# A nanobody at the tyrosine of a glutaredoxin

A tyrosine lies between two cysteines near the start of a helix in our target, a glutaredoxin domain-containing protein from Arcella intermedia. Here we follow a nanobody modelled against that tyrosine and its surroundings as a script mutates it. All structures are computer-generated, and all effects on binding are predicted from them rather than measured.

Target sequence: MTSPDSFIQETLNAHPVVVFSKSWCGYCTRVKGLFTKIGVTYHDVDLEKVSNGSGIQQTLKKMTGQSTVPSVWIGKKFVGGCDDTHRLHSNGKLKELLQNAQVSSNL

Starting nanobody: QVQLQESGGGLVQPGGSLRLSCAASGSVFSDDFMGWYRQAPGKQREPVAISDDGDFRRYAEPVKGRFTISRDNAQNKVYLQMNSLKPEDTAVYYCWLEREGEPDRSWGQGTQVTVSS

Backbone model:
């Protein structure tokens, strides 16, 4: 069994864009829709499907201070939630983060 | 903060229709999600439909093609049109509101829908 810390680090190491989510979360759907619209491949971690999703969510809270989903990560850096990600998109900074993480996009 | 009041529940025969309404009062933000959950006797509360303030709609598989969610942003209301009702749809239907950054959803008191001969 992988600990929550190890699972998160392995996931962030393996995927340049990660969204920790829950399936009936509207804000999770909205941020995934943004990534799809701008052509960004992202890795979705559904906290209701993975082993010990509650432990992972608690660990994400300890790491970031954010207790809610979505939890968005680009290049192993915490971006924030849905509003944070959209704000970065609207001011052009999301493009910079994606470029720094060497992520292809339509931006 | 936000108070939610459901209405429109009742007893209906199989194949019938009902329209549920939910009025939200208090501070409703344009980016809030609203929707419907239901809970049948002895079961866990389950999602039915979700809507944003625009064109986004999502439905649970058991209700696709039969239920339609709609939203009146001017009046802060959300509706659930339920057609082709089946006994399996018998449940208490809850309106809910989800706001970004808040870990807990706001819930109404629920309205009973009973589909029975």
């Amino acid at each position: 069994m992988t600990s929550p810390d190890s699972f998160i680090q392995e996931t962030l190491n393996a995927h340049p864009v990660v969204v920790f989510s829950k399936s009936w979360c509207g804000y999770c759907t909205r941020v995934k829709g943004l990534f799809t619209k701008i052509g960004v491949t992202y890795h979705d971690v559904d906290l209701e499907k993975v082993s010990n999703g509650s432990g992972i969510q608690q660990t994400l809270k300890k790491m970031t201070g954010q207790s809610t989903v979505p939890s968005v990560w680009i290049g192993k850096k915490f971006v924030g939630g849905c509003d944070d990600t959209h704000r970065l998109h609207s001011n052009g900074k999301l493009k910079e983060l994606l470029q720094n993480a060497q992520v292809s996009s339509n931006l | 903060q936000v108070q939610l009041q459901e209405s429109g529940g009742g007893l209906v025969q199989p194949g019938g229709s009902l329209r549920l309404s939910c009025a939200a009062s208090g501070s409703v933000f344009s980016d809030d999600f609203m929707g419907w959950y239901r809970q049948a006797p002895g079961k866990q509360r389950e999602p039915v439909a979700i809507s944003d303030d625009g064109d986004f709609r999502r439905y649970a598989e058991p209700v696709k093609g039969r239920f339609t969610i709609s939203r009146d942003n001017a009046q802060n209301k959300v509706y659930l049109q339920m057609n082709s009702l089946k006994p399996e749809d018998t449940a208490v239907y809850y309106c809910w509101l989800e706001r970004e950054g808040e870990p807990d959803r706001s819930w109404g008191q629920g309205t009973q829908v009973t589909v029975s001969s």

Numbering runs sequentially along each chain, not by an antibody scheme. The target's tyrosine, Tyr27, shares its helix with Gly26, Thr29 and Arg30. A loop carrying Ser23, Trp24 and Cys25 leads into it, and nearby are Thr68 on another loop and Cys82 and Asp83 on another helix.

Every mutation is in the nanobody. Each mutant is built from, and compared with, the best design so far, called the working design.

## CDR1 and its neighbours around the Tyr27 helix

In the nanobody, Phe33 of CDR1 rests against the target's Gly26, Tyr27 and Arg30. Arg58 of CDR2 lies against the target's Trp24 and hydrogen-bonds to the Ser23 backbone. Does the mutant with Phe33Asn and Arg58Phe retain less predicted affinity than the working design?

Result: Yes, far less. The mutant cannot be placed reliably on the target. Losing either the ring or the arginine's hydrogen bond could be responsible.

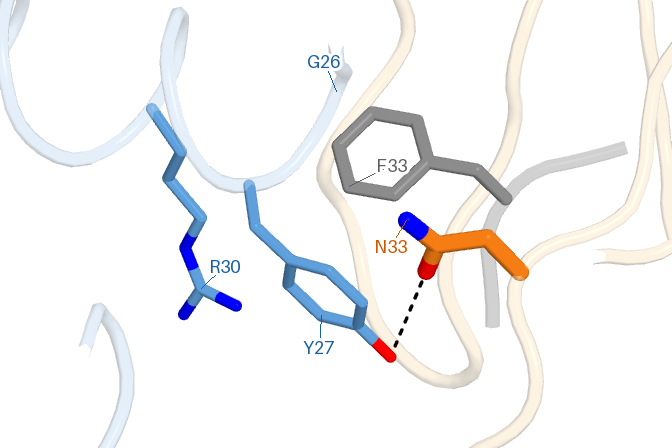
Phe33Asn beside the target's Gly26, Tyr27 and Arg30, with the old side chain gray, the new one orange and target residues blue. Dashes in these pictures mark polar contacts in a single prediction; a bond that most other predictions lack is treated as absent in the text.

Phe33Tyr adds a hydroxyl to the ring on that helix, while Asp52Thr removes a CDR2 acid that only grazes the target's Arg30. Is predicted binding better after these mutations, or not?

Result: Not. It's much worse, and no convincing binding arrangement emerges. The hydroxyl may fit poorly, or the charge near Arg30 may matter more than its faint contact suggests.

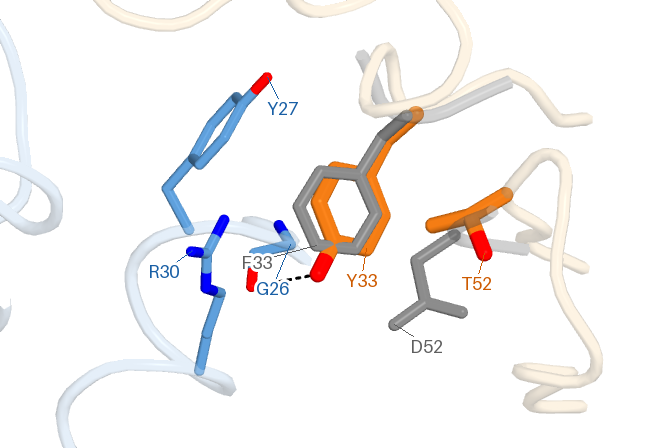
Phe33Tyr and Asp52Thr with the target's Gly26, Tyr27 and Arg30.

Phe33Gln alone replaces the ring against the target's Gly26, Tyr27 and Arg30 with a flexible amide. What is the expected affinity change?

Result: A decrease. The new contacts are uncertain, but the loss belongs to position 33. Glycine leaves the helix backbone exposed, and a flat ring probably covers it better than a polar chain does.

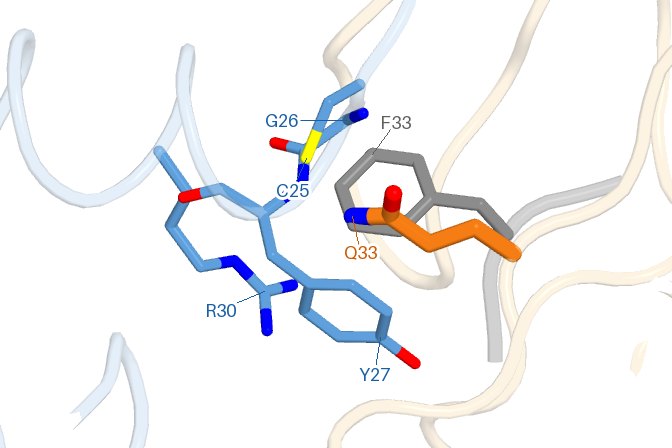
Phe33Gln with the target's Cys25, Gly26, Tyr27 and Arg30.

Asp32Glu lengthens a CDR1 acid at the edge of the target's Tyr27, and Tyr59Trp enlarges a CDR2 ring that brushes the target's Trp24. Is this mutant predicted to retain less affinity?

Result: No, about the same, so the working design stays. Both residues remain peripheral. The nanobody's Asp31 gains a salt bridge to the target's Arg30, with no evident net benefit.

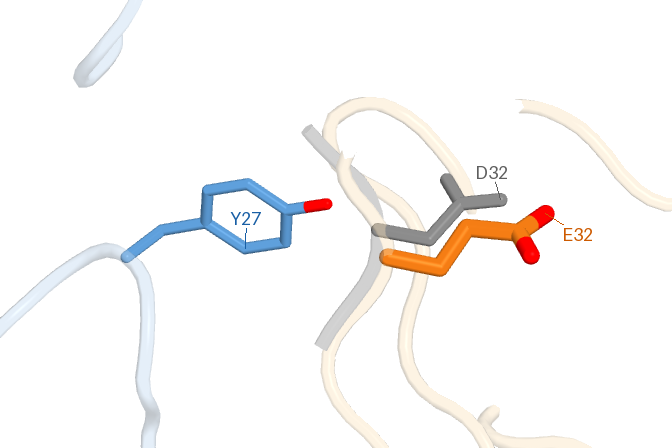
Asp32Glu beside the target's Tyr27.

Phe33Leu trades the ring on the target's helix for a branched hydrocarbon. Is modelled binding better, or not?

Result: Not. It's worse, with no dependable placement. Hydrophobicity alone seems insufficient here, perhaps because leucine lacks a broad, flat face.

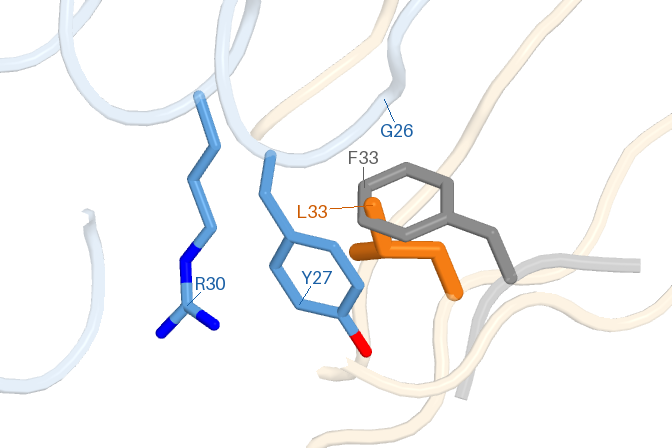
Phe33Leu with the target's Gly26, Tyr27 and Arg30.

## CDR3 and the target's two helices

Arg99Ala strips a long, charged side chain from a CDR3 position that hardly meets the target's Tyr27. What is the expected affinity change?

Result: None to speak of, and the mutation is not kept. Alanine is just as marginal, suggesting that the arginine contributes little. The nanobody's Asp31 no longer sits near the like charge of the target's Asp83, without apparent reward.

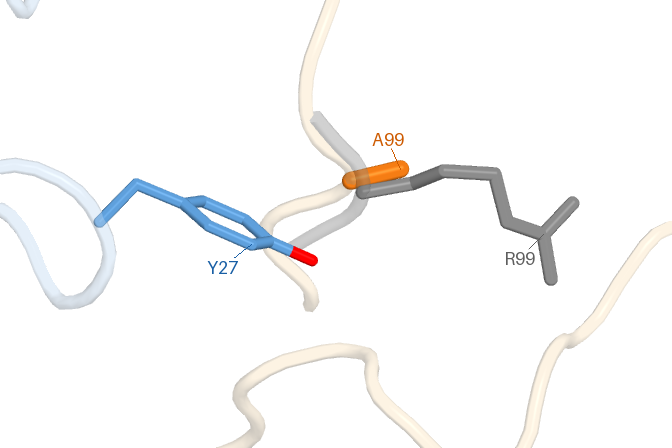
Arg99Ala beside the target's Tyr27.

The nanobody's Glu100 nestles against the target's Tyr27, Cys82 and Asp83. It hydrogen-bonds to the backbone of the latter two, and through its own backbone to Tyr27. Does Glu100Met, together with Phe33Arg at the ring covering the target's Gly26, leave less predicted affinity?

Result: Yes, far less, and the binding geometry is unresolved. Methionine cannot replace a carboxylate's hydrogen bonds, and the new arginine may repel the target's Arg30. Either could account for the loss.

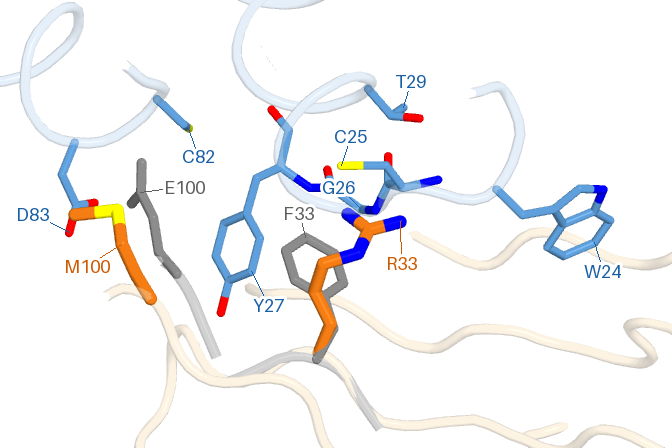
Glu100Met and Phe33Arg laid onto the earlier design's pose, with target residues including Gly26, Tyr27, Cys82 and Asp83.

Phe33Ile and Glu100Val put branched hydrocarbons at those same positions, both of which contact the target's Tyr27. Is computed binding better, or not?

Result: Not. It's far worse, with no trustworthy model of the contacts. The flat ring and the carboxylate disappear together, so their shares cannot be separated.

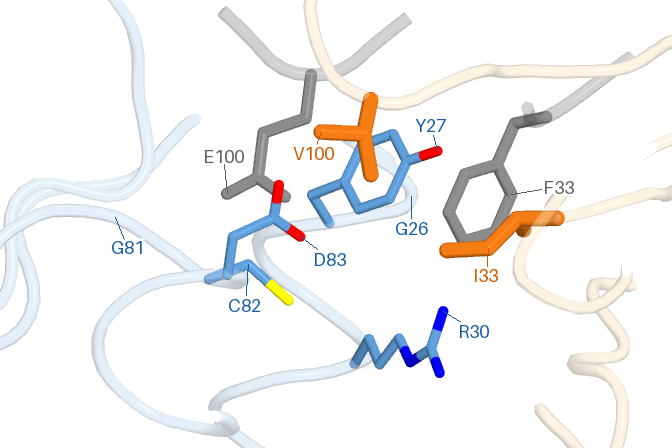
Glu100Val and Phe33Ile with target residues including Tyr27, Arg30, Cys82 and Asp83.

The nanobody's Glu98 hydrogen-bonds to the target's Gly26 backbone and leans on Tyr27, which its own backbone also bonds. What is the expected affinity change for Glu98Gln combined with Glu100Leu, which removes the acid facing the target's Cys82 and Asp83?

Result: A large decrease, with no settled placement even though the nanobody keeps Phe33. Each acid normally meets the start of a target helix, where free backbone NH groups tend to welcome negative charge. Losing one or both of these caps is a plausible cause.

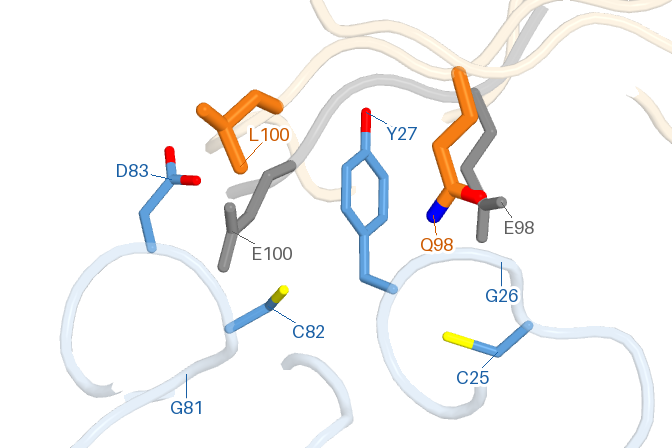
Glu100Leu and Glu98Gln laid onto the earlier design's pose, with target residues including Gly26, Tyr27, Cys82 and Asp83.

Gly101Asp adds an acid where CDR3 skims the target's Thr68. Does this mutant retain less predicted affinity?

Result: No, roughly the same, and the glycine stays. Aspartate also only skims Thr68, apparently finding no useful partner.

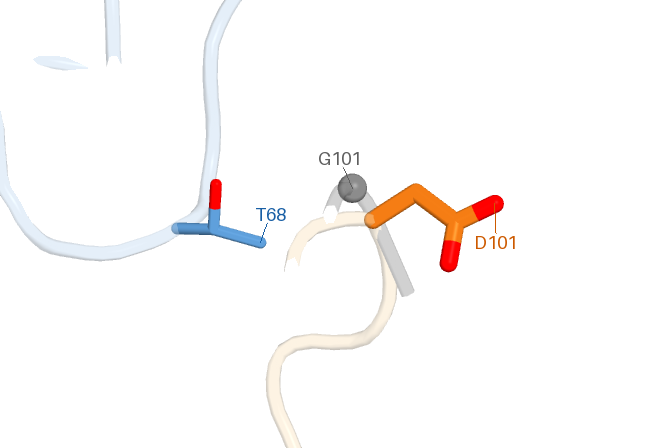
Gly101Asp beside the target's Thr68.

## CDR2 and the Trp24 loop

Ile50Pro changes a CDR2 residue pressed against the target's Trp24, while Arg99Tyr changes one on the fringe of the target's Tyr27. Is predicted binding better, or not?

Result: Not. It's worse, and the docking is uncertain. Proline may distort the strand supporting the Trp24 contact. Position 99 tolerates alanine, but that does not clear a bulky tyrosine of blame.

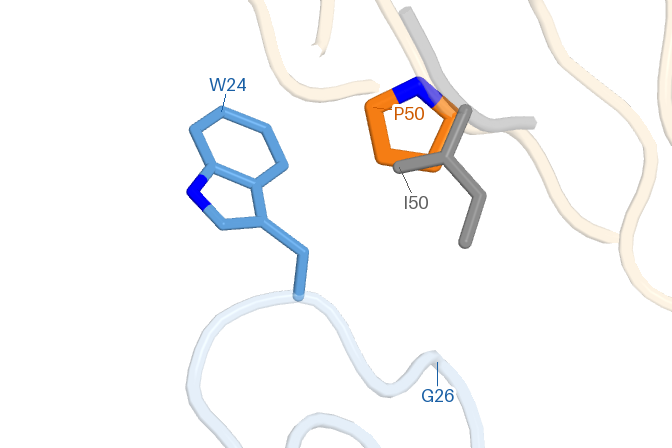
Ile50Pro with the target's Trp24 and Gly26.

Phe33Asn again takes the ring off the target's helix, now with Arg58Gly deleting the side chain that reaches the target's Ser23 and Trp24. What is the expected affinity change?

Result: A large decrease, without a reliable complex to inspect. Both Phe33Asn mutants fare badly, consistent with a need for the ring, although both also give up Arg58.

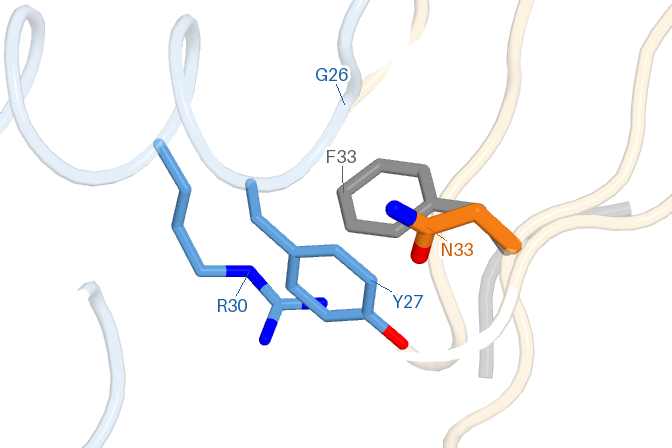
Phe33Asn with the target's Gly26, Tyr27 and Arg30.

Ile50Leu reshapes the hydrocarbon against the target's Trp24, and Tyr59Phe removes a hydroxyl from a residue that scarcely reaches it. Is this mutant expected to retain less affinity?

Result: No, about the same, and neither mutation is adopted. Leucine maintains the packing while phenylalanine stays peripheral. Trp24 seems to accept either aliphatic shape.

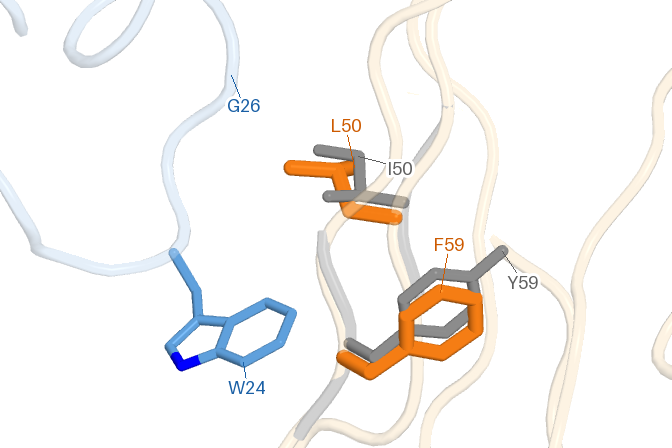
Ile50Leu and Tyr59Phe with the target's Trp24 and Gly26.

Arg58Lys swaps the positive side chain at the target's Ser23 and Trp24 for another, and Gly101His adds a ring where CDR3 passes the target's Thr68. Is predicted binding better, or not?

Result: Better, yes, and both mutations enter the working design. Lys58 preserves the arginine's contacts, while His101 lies against the target's Asp83 and hydrogen-bonds to it. That new contact is the likelier source of the gain, though this pair cannot prove it.

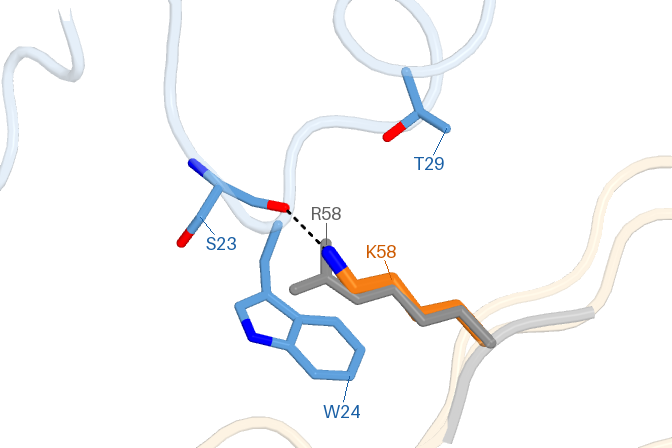
Arg58Lys with the target's Ser23, Trp24 and Thr29.

## Across the site, from Arg30 to Ser23

In the current working design, the nanobody's Asp52 forms a salt bridge with the target's Arg30. What is the expected affinity change for Asp52Glu?

Result: A decrease. Glutamate makes the same salt bridge, so the contacts do not explain the loss.

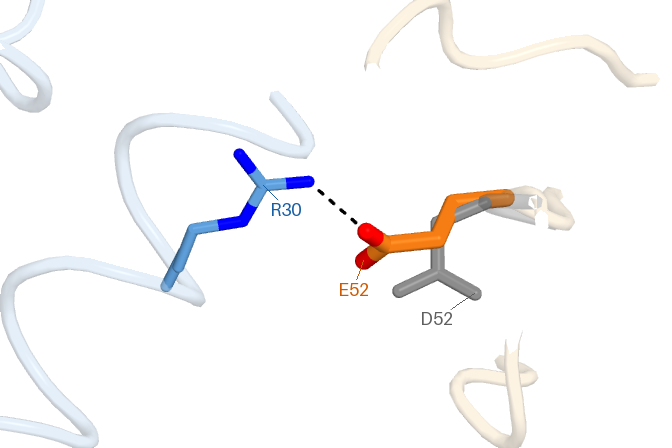
Asp52Glu beside the target's Arg30.

Asp32Gly removes a side chain at the margin of the target's Tyr27, and Glu100Ile replaces the acid bonded to the target's Cys82 and Asp83 backbone. Does this mutant retain less predicted affinity?

Result: Yes, far less, and its position on the target is unclear. Glycine may loosen CDR1, but suspicion falls on Glu100. Every mutant lacking it does very poorly, albeit always with a second mutation.

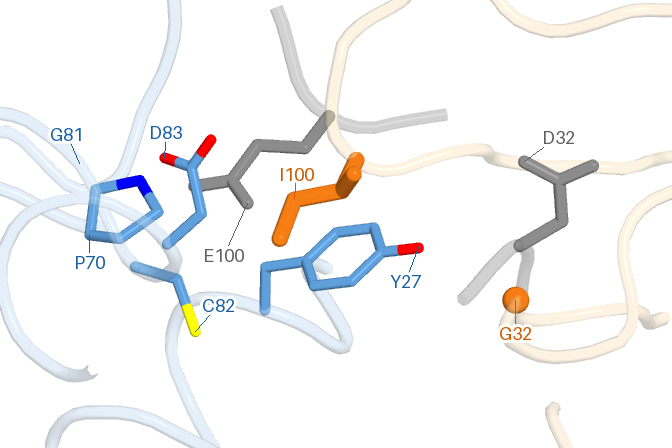
Glu100Ile and Asp32Gly with target residues including Tyr27, Cys82 and Asp83.

Phe33Trp enlarges the ring against the target's Gly26, Tyr27 and Arg30. Arg105Tyr replaces a CDR3 residue that hydrogen-bonds to the target's Trp24 backbone. Is modelled binding better, or not?

Result: Better, yes, and both are carried forward. Trp33 covers the same target residues, Tyr105 makes no consistent contact, and the nanobody's Asp53 gains a salt bridge to the target's Arg30. The broader ring may cover the helix more fully, but neither mutation is tested alone.

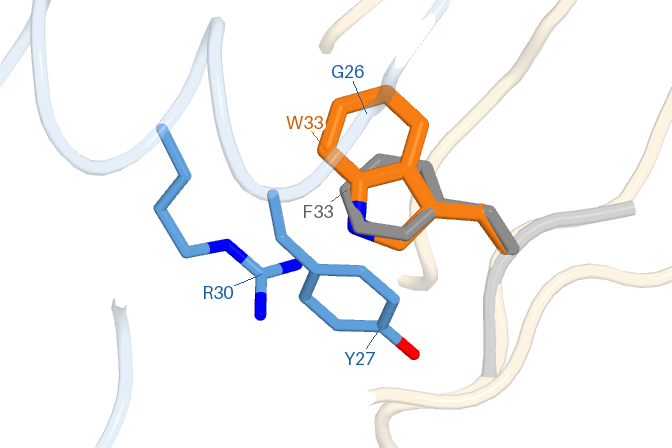
Phe33Trp with the target's Gly26, Tyr27 and Arg30.

Trp33Asp puts an acid in place of the ring beside the target's Arg30, while Asp32Asn neutralizes its neighbour at the edge of the target's Tyr27. What is the expected affinity change?

Result: A large decrease. Asn32 stays peripheral, while Asp33 touches the target's Tyr27, hydrogen-bonds to the Gly26 backbone and forms a salt bridge with Arg30. In CDR3, Glu100 picks up the target's Gly81, but Glu98 loses its hold on the target's Cys25 and Gly26, and Pro103 leaves the target's Thr68. New polar bonds apparently cannot replace a large ring that may also help seat CDR3.

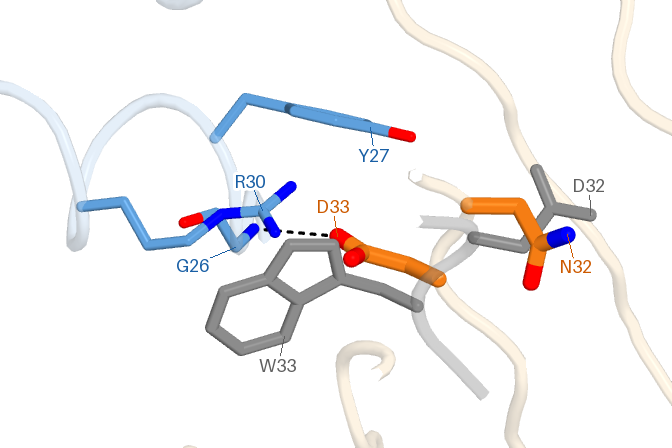
Trp33Asp and Asp32Asn with the target's Gly26, Tyr27 and Arg30.

Lys58Arg returns arginine to the position where lysine contacts the target's Trp24 and bonds to the Ser23 backbone. Does this mutant retain less predicted affinity?

Result: No, it holds more, and becomes the working design. The contacts are unchanged and do not explain the gain, though arginine's flat tip may suit tryptophan better. This also points toward His101 as the useful half of the earlier pair.

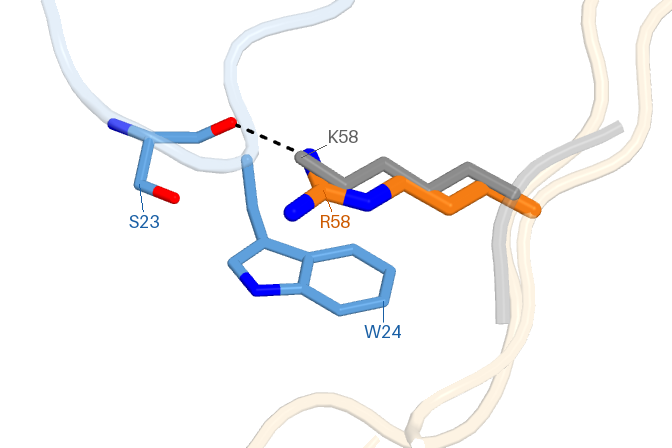
Lys58Arg with the target's Ser23 and Trp24.

## The whole interface

The best design carries Phe33Trp, Gly101His and Arg105Tyr, and its predicted binding is far better than that of the starting nanobody.

Final sequence: QVQLQESGGGLVQPGGSLRLSCAASGSVFSDDWMGWYRQAPGKQREPVAISDDGDFRRYAEPVKGRFTISRDNAQNKVYLQMNSLKPEDTAVYYCWLEREHEPDYSWGQGTQVTVSS

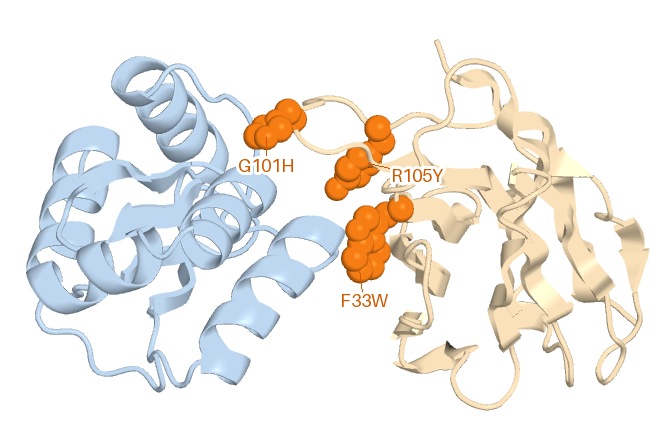
The final complex, with the target pale blue, the nanobody pale orange and side chains that differ from the start as orange spheres.

The predictions favor a broad aromatic ring at nanobody position 33, over the target's Gly26, Tyr27 and Arg30. Tryptophan appears in the best design, and phenylalanine also serves. Every mutant with an aliphatic, amide or charged residue there loses ground, as does the one pairing tyrosine with Asp52Thr.

In CDR3, they favor keeping Glu98 and Glu100 at the starts of the target's helices, with His101 reaching the target's Asp83, although this evidence comes from paired mutations. Hydrophobic replacements for Glu100 look best avoided, despite its closeness to the like charge of Asp83.

In CDR2, they favor arginine over lysine at 58, and isoleucine or leucine at 50, around the target's Trp24. Proline at 50 is suspect. Facing the target's Arg30, aspartate is preferred to glutamate at 52. Conservative changes at nanobody positions 32 and 59, or alanine at 99, make little predicted difference, and a new salt bridge does not appear worth giving up the ring at 33.